The target is the computationally designed protein 2DS25.1.

Target sequence: DEEEIQKAIEELLRKGVSEEEAAIIIVQRFNVAVVVVVQDERQAKHISEYIRRYIPEADVILFANIVVIKVETHELRKRVWEAAQKAY

Starting nanobody, numbered sequentially along the chain: QVQLQESGGGLVQPGGSLRLSCAASGSYFRIYDFGWYRQAPGKQRELVAAISPGGSTNYADSVKGRFTISRDNAKNTVYLQMNSLKPEDTAVYYCTAIDKSYWIQYWGQGTQVTVSS

This is the structural model for those sequences.
């Protein structure tokens, strides 16, 4: 659920956890997530839009230059991983 | 937090050479897999070369024998030596770092390589 993930990220950031550390905690908590870190928000938005189009099952959370992508299965996680590498 | 900064791109004639550098910030350089991807206009990104923490390398067939990836752990820098360049090597080259244990990909901003007369 994107809303649950976003609230969890926001709470961690409010407590002073860095953006990267927050993303790692989320990946560990949800077990079937991928994190993509880019150079700026424009690149992050591009990746997020690409993933939403090609893997609509994914929960995608964008914050700063980080994209967190959660799916339901390990098969979908592999697809998301590969899609992020090929982002057009 | 890892940030990647590519450099060394430019315009070069066919048959020429370039050396790309990727400076990585962060404490954990030694544990990451690194790679170079490239994207030509109108094409998807493709893997060019990858190097493991242990030094094992992997190359796309189109660049084997011409390109060499290496890493310098003391300088937190990954290199791509590109020899015998061809017009089809023209692309934006991206450095990547991968933390397989946590399913994290880090991407640089890219550096343009243009091979043209």
């Amino acid at each position: 659920d994107e809303e649950e993930i976003q609230k969890a990220i926001e709470e961690l950031l409010r407590k002073g956890v860095s953006e990267e550390e927050a993303a790692i905690i989320i990946v560990q908590r949800f077990n079937v997530a991928v994190v993509v870190v880019v150079q700026d928000e424009r690149q992050a938005k591009h990746i997020s839009e690409y993933i939403r189009r090609y893997i609509p099952e994914a929960d995608v959370i964008l914050f700063a230059n980080i994209v967190v992508i959660k799916v339901e299965t390990h098969e979908l996680r592999k697809r998301v991983w590969e899609a992020a590498q090929k982002a057009y | 937090q890892v940030q990647l900064q590519e450099s060394g791109g430019g315009l070069v004639q066919p048959g020429g050479s370039l050396r790309l550098s990727c400076a990585a910030s962060g404490s954990y350089f030694r544990i990451y897999d690194f790679g170079w991807y490239r994207q030509a206009p109108g094409k998807q990104r493709e893997l060019v070369a990858a190097i493991s923490p242990g030094g094992s390398t992997n190359y796309a067939d189109s660049v084997k024998g011409r390109f060499t990836i290496s890493r310098d752990n003391a300088k937190n820098t990954v290199y791509l030596q590109m020899n015998s360049l061809k017009p089809e090597d023209t692309a934006v080259y991206y450095c990547t770092a991968i933390d397989k244990s946590y399913w994290i990909q880090y991407w640089g901003q890219g550096t343009q390589v243009t091979v043209s007369s």

Every structure and effect described here is computed, from predicted complexes assessed at their interface, and none is measured.

We begin with Y106R, in the binder's CDR3, which ranks far lower than the starting design, our first template. Tyr106 rests against the target's Val37, whereas with arginine the complex cannot be placed reliably. A flexible, charged side chain is probably a poor replacement for a flat ring beside a valine.

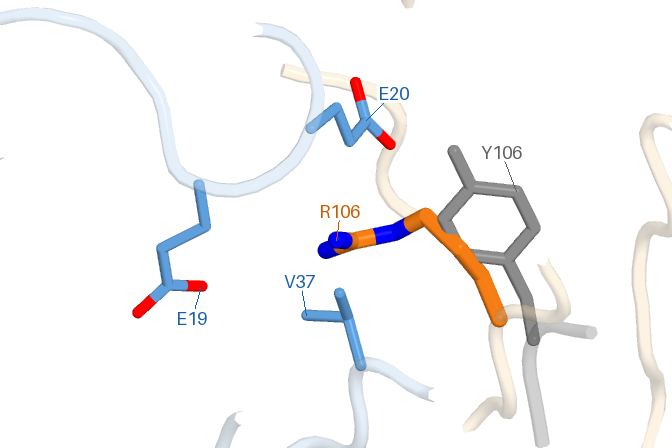
Y106R near the target's Glu19, Glu20 and Val37, with the old side chain in gray, the new one in orange and target residues in blue. Here and below, any dashes link polar atoms that lie close in one sampled model; the description keeps to bonds found in a majority of the models.

Two positions earlier, I104M ranks lower than the template. Ile104 lies against the target's Ile24 and Val35, and with methionine the binding mode becomes uncertain. Both side chains are hydrophobic, so shape may be what matters: isoleucine is branched and favors an extended backbone.

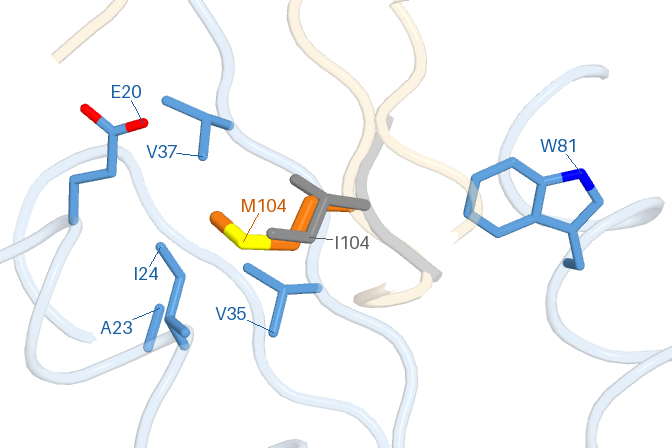
I104M with the target's Ala23, Ile24, Val35 and Val37.

The CDR3 double mutant I98D/Q105I ranks higher and becomes the template. Like the glutamine before it, Ile105 pairs its backbone with the target's Val35 and Val37, as neighboring strands do in a sheet. It gives up a hydrogen bond to the backbone of Trp81, but keeps touching that residue and now also reaches Val36, Ala84 and Gln85.

Position 98 stays against Trp81, the binder's Lys100 joins it there, and its Gln1 leaves the target's Glu20. Fuller nonpolar packing at 105 is a plausible reason for the gain, though we cannot separate the two substitutions.

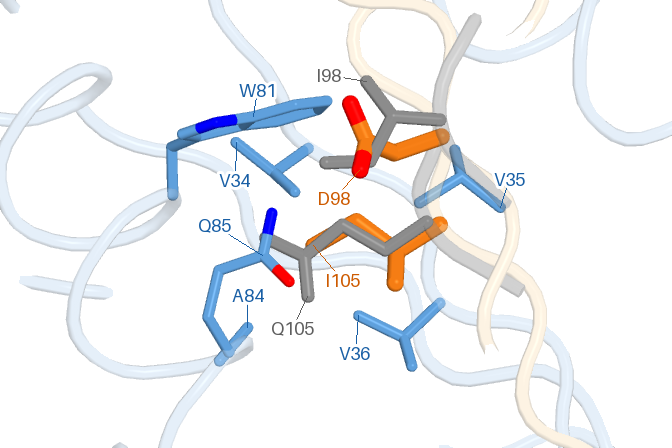
I98D/Q105I with the target's Val35, Val36, Trp81, Ala84 and Gln85.

With K100I/Y102N, the design ranks lower. Ile100 still meets the target's Trp81, but where Tyr102 leaned on Ile24, the smaller asparagine only grazes Val27 and Gln28. New contacts elsewhere, including a hydrogen bond from the binder's Asp98 to the target's Gln85, do not compensate. Losing the ring may be the cost, although either change could contribute.

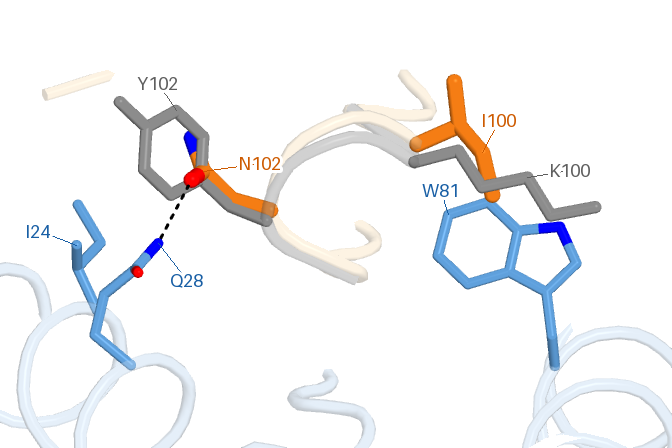
K100I/Y102N beside the target's Ile24, Gln28 and Trp81.

Next comes Y32W/Y106D, which ranks far lower. In the template, Tyr32 of CDR1 hydrogen-bonds to the target's Glu20, and Tyr106 touches both Glu20 and Val37. The mutant has no dependable predicted arrangement. It removes a bonding hydroxyl and puts an acid near a glutamate, and either could be harmful.

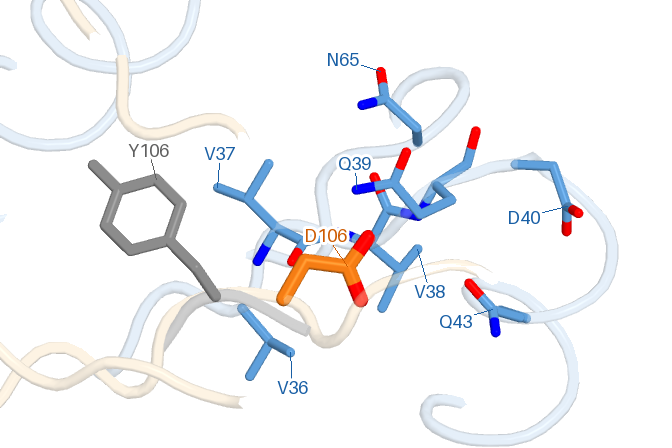
Y106D, laid onto the earlier design's pose, with the target's Val37, Val38, Gln39 and Asp40.

W103Y/Y106M also ranks far below the template. The binder's Trp103 nestles among the target's Val34, Arg77, Lys78 and Trp81 while its backbone pairs with Val35. Tyrosine offers that site a smaller ring, and methionine removes the ring next to Val37. The docking becomes uncertain, and we cannot apportion the loss.

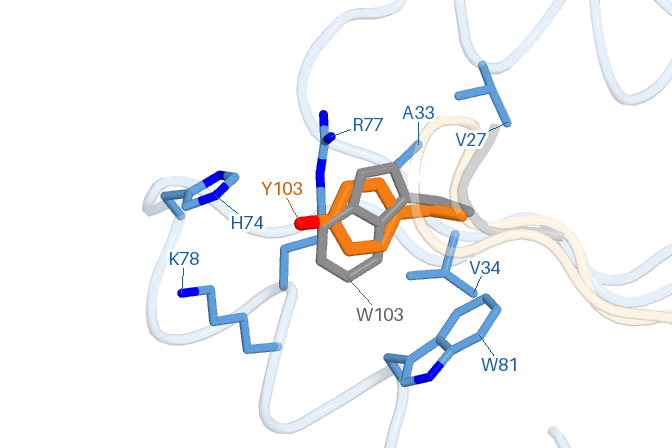
W103Y among the target's Val34, Arg77, Lys78 and Trp81.

Y102S/W103D ranks far lower, with no convincing complex predicted. Small polar groups replace the tyrosine on the target's Ile24 and the tryptophan beside its Trp81. Aspartate might seem a good partner for Arg77 and Lys78, but those residues also have long nonpolar stems, which an indole can presumably cover much better.

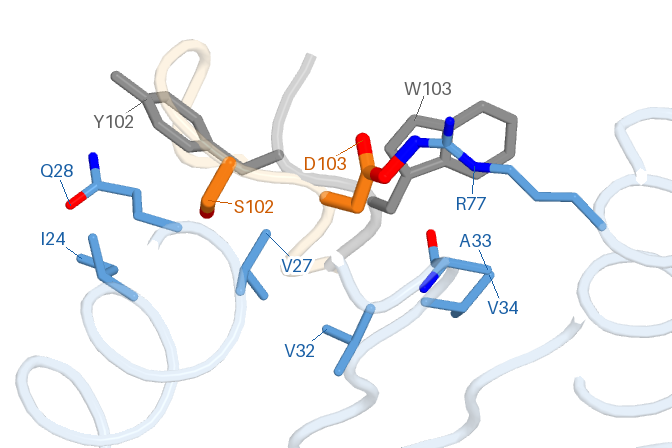
Y102S/W103D with the target's Ile24, Gln28, Val34 and Arg77.

For D99Y/I105V, the ranking is again far lower. Asp99 only brushes the target's Trp81, while Ile105 sits snugly among Val36, Trp81, Ala84 and Gln85. Valine may underfill that space, or tyrosine may disturb the loop, but the mutant's placement is too uncertain to tell us.

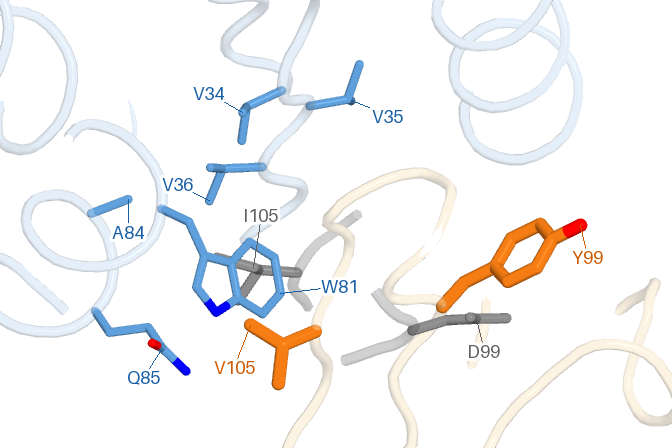
D99Y/I105V with the target's Val36, Trp81, Ala84 and Gln85.

Combining CDR1 and CDR3 substitutions in Y28F/I105A gives a design that ranks far lower and settles into no clear orientation. Tyr28 has only a glancing contact with the target's Glu20, and phenylalanine removes just its hydroxyl. Alanine removes most of the side chain that lay against Val36 and Trp81, making it the likelier cause, though it is not tested alone.

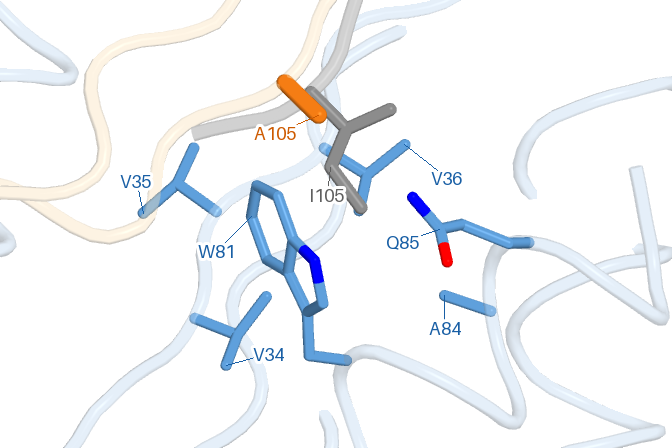
I105A with the target's Val36, Trp81, Ala84 and Gln85.

W103Y/I104V ranks far lower too. Both substitutions are conservative, yet they shrink adjacent side chains, one facing the target's Val34 and Trp81 and the other its Val35. No trustworthy complex emerges, which suggests that this stretch needs size as well as the appropriate chemical class.

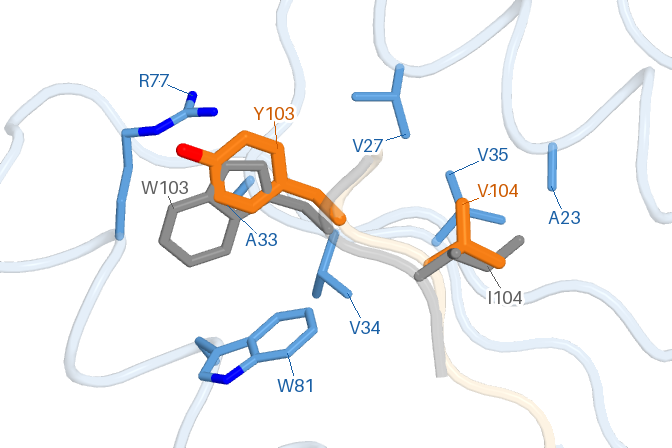
W103Y/I104V with the target's Val34, Val35, Arg77 and Trp81.

The mutant K100F/Y106N ranks far below the template, and its position on the target is unresolved. Lys100 had touched the target's Trp81, and Tyr106 its Glu20 and Val37. Phenylalanine may play a part, but the result fits a pattern: charged, nonpolar and now neutral polar replacements for Tyr106 all accompany a steep drop.

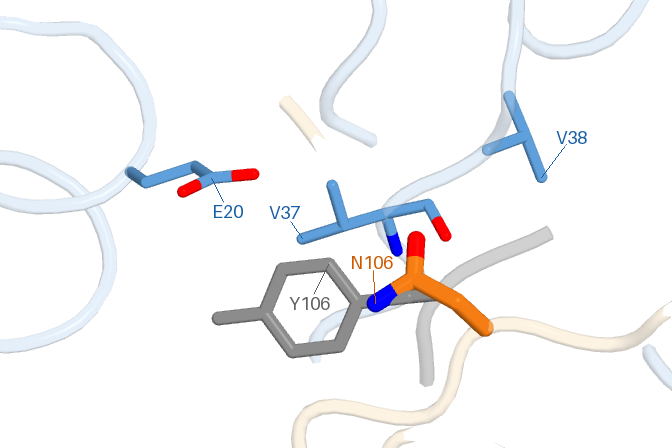
Y106N near the target's Glu20, Val37 and Val38.

In CDR1, Y28R/I31S ranks far higher and is carried forward as the template. Where Tyr28 only skimmed the target's Glu20, Arg28 lies against it and hydrogen-bonds to it through the binder's backbone. Position 31 has no lasting target contact before or after. The backbone of the binder's Ser27 now bonds to Glu20 as well, while its Asp98 bonds to Gln85 and its Ile104 reaches Ile24.

The loop seems to settle around the glutamate. Arginine's positive charge may help, although no salt bridge is seen, and Ser31 could contribute by changing the loop's shape.

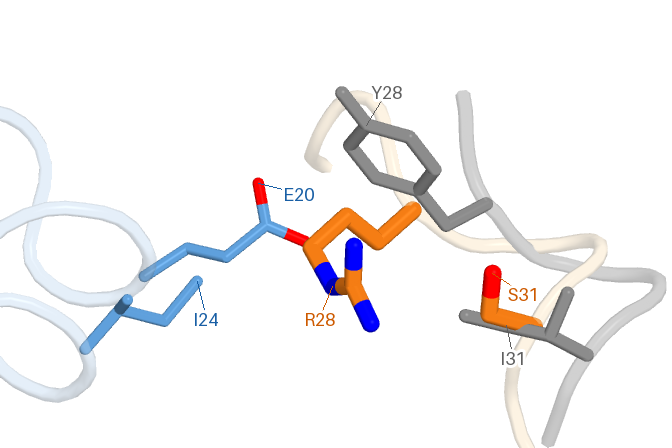
Y28R/I31S with the target's Glu20 and Ile24.

On this template, D99V/Y106R ranks far lower. Asp99 makes only light contact with the target's Trp81, Tyr106 lies on Glu20 and Val37, and the mutant cannot be docked with confidence. Arginine at 106 caused a large drop by itself earlier, so it is the natural suspect, even with a glutamate nearby.

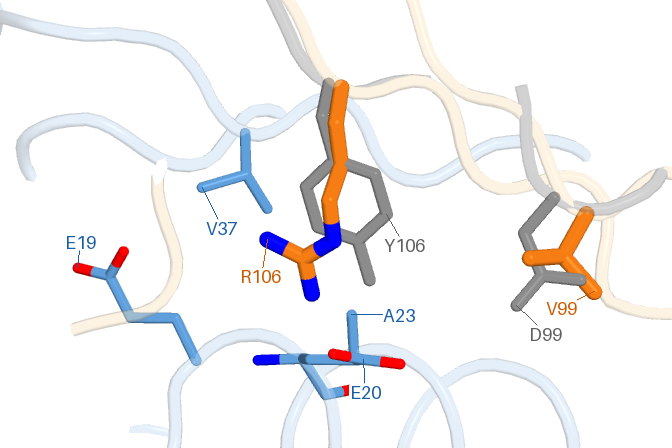
D99V/Y106R with the target's Glu19, Glu20, Ala23 and Val37.

The single substitution Y102F ranks lower. Phenylalanine touches the target's Ile24 and Gln28 just as tyrosine does, so the contacts do not explain the difference. The prediction simply prefers the ring with its hydroxyl.

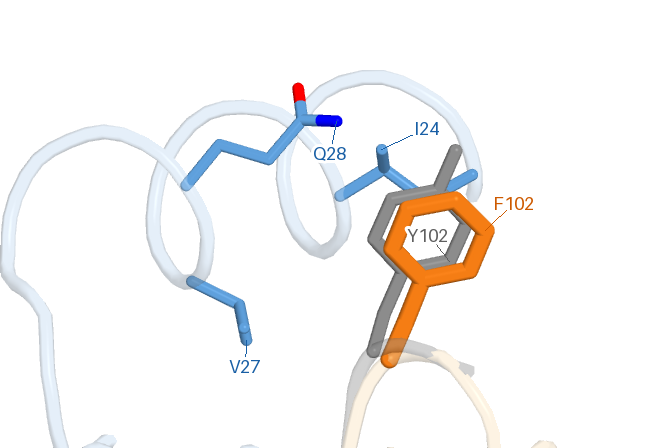
Y102F against the target's Ile24, Val27 and Gln28.

G26E/R28P ranks far lower. Gly26 had grazed the target's Glu20 and Arg28 had bonded to it, but neither replacement keeps a steady contact. The binder's Ser27 loses its bond too, and its Gln1 and Arg45 leave the target's Glu19 and Tyr88. A new hydrogen bond from Tyr106 to Glu20 does not make up for this. Proline has no backbone NH to donate and Glu26 brings a like charge toward Glu20, so both may weaken the loop's hold.

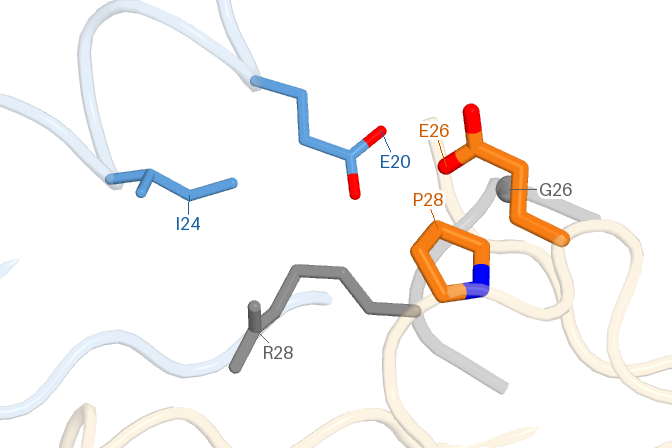
G26E/R28P with the target's Glu20 and Ile24.

Over in CDR2, S56G ranks about level with the template, which we keep. Neither serine nor glycine makes sustained contact with the target, consistent with a position outside the interface.

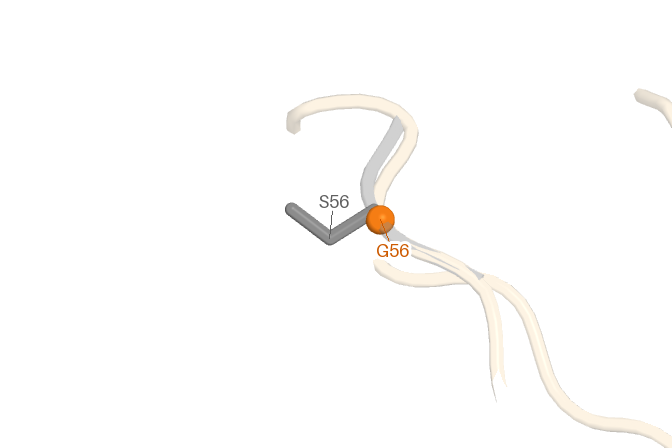
S56G, with no target residue close enough to be drawn.

K100I/I105M leaves the ranking essentially unchanged, and the template stays. Met105 preserves the backbone pairing with the target's Val35 and Val37 and still contacts Val36, Trp81 and Ala84, though no longer Gln85. Ile100 touches Trp81 more lightly than lysine did, and the binder's Asp98 loses its bond to Gln85. Position 105 appears to accept another large nonpolar side chain, at least in this combination.

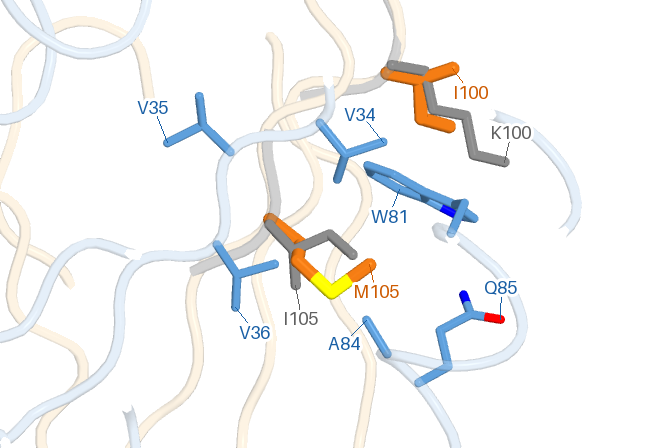
K100I/I105M with the target's Val35, Val36, Trp81, Ala84 and Gln85.

With S101E in CDR3, the design ranks higher, and this mutant becomes the template. Neither serine nor glutamate stays in contact with the target, so no direct interaction explains the gain. An effect on loop shape or charge is possible, but remains a guess.

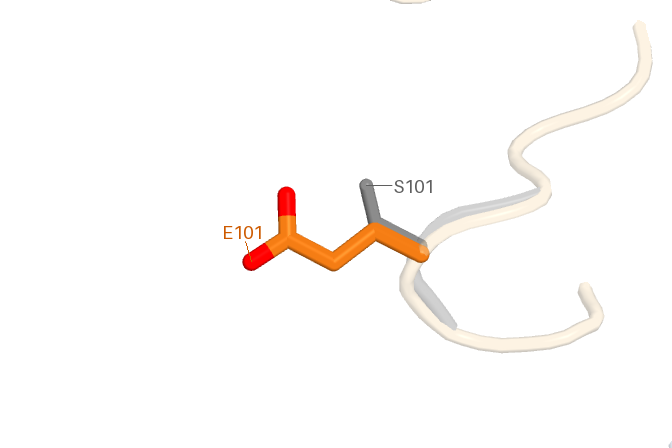
S101E, with no target residue near enough to be drawn.

That makes Y28R/I31S/I98D/S101E/Q105I the best design overall. It ranks far higher than the starting nanobody, and its interface is predicted with confidence.

Final sequence: QVQLQESGGGLVQPGGSLRLSCAASGSRFRSYDFGWYRQAPGKQRELVAAISPGGSTNYADSVKGRFTISRDNAKNTVYLQMNSLKPEDTAVYYCTADDKEYWIIYWGQGTQVTVSS

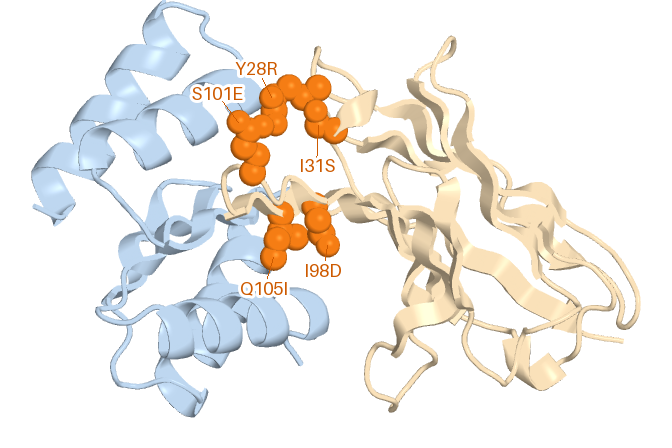
The whole final complex, with the target in pale blue, the binder in pale orange and the side chains that differ from the start as orange spheres.

So what does this target want? The predictions favor a binder that lays a strand along the target's Val35 to Val37, using the backbones of Trp103, Ile105 and the framework residue Trp107. They favor tryptophan at 103 against Val34, His74, Arg77, Lys78 and Trp81, and branched isoleucine at 104 against Ala23, Ile24, Val27 and Val35. Position 105 suits a large nonpolar side chain, isoleucine or perhaps methionine, facing Val36, Trp81 and Ala84. Tyrosine is preferred at 102, by Ile24 and Gln28, and at 106, by Glu20 and Val37.

Around that core, the predictions favor holding the target's Glu20 with the backbones of Ser27 and Arg28 and a hydrogen bond from Tyr32. Asp98 bonding to the target's Gln85, serine at 31 and glutamate at 101 also belong to the best design, though only the last was tested alone.

They disfavor replacing either CDR3 tyrosine, putting methionine at 104, and bringing an acid at 26 and proline at 28 into CDR1. They also disfavor smaller side chains at 103 to 105, with the caution that each of those was tried alongside another substitution.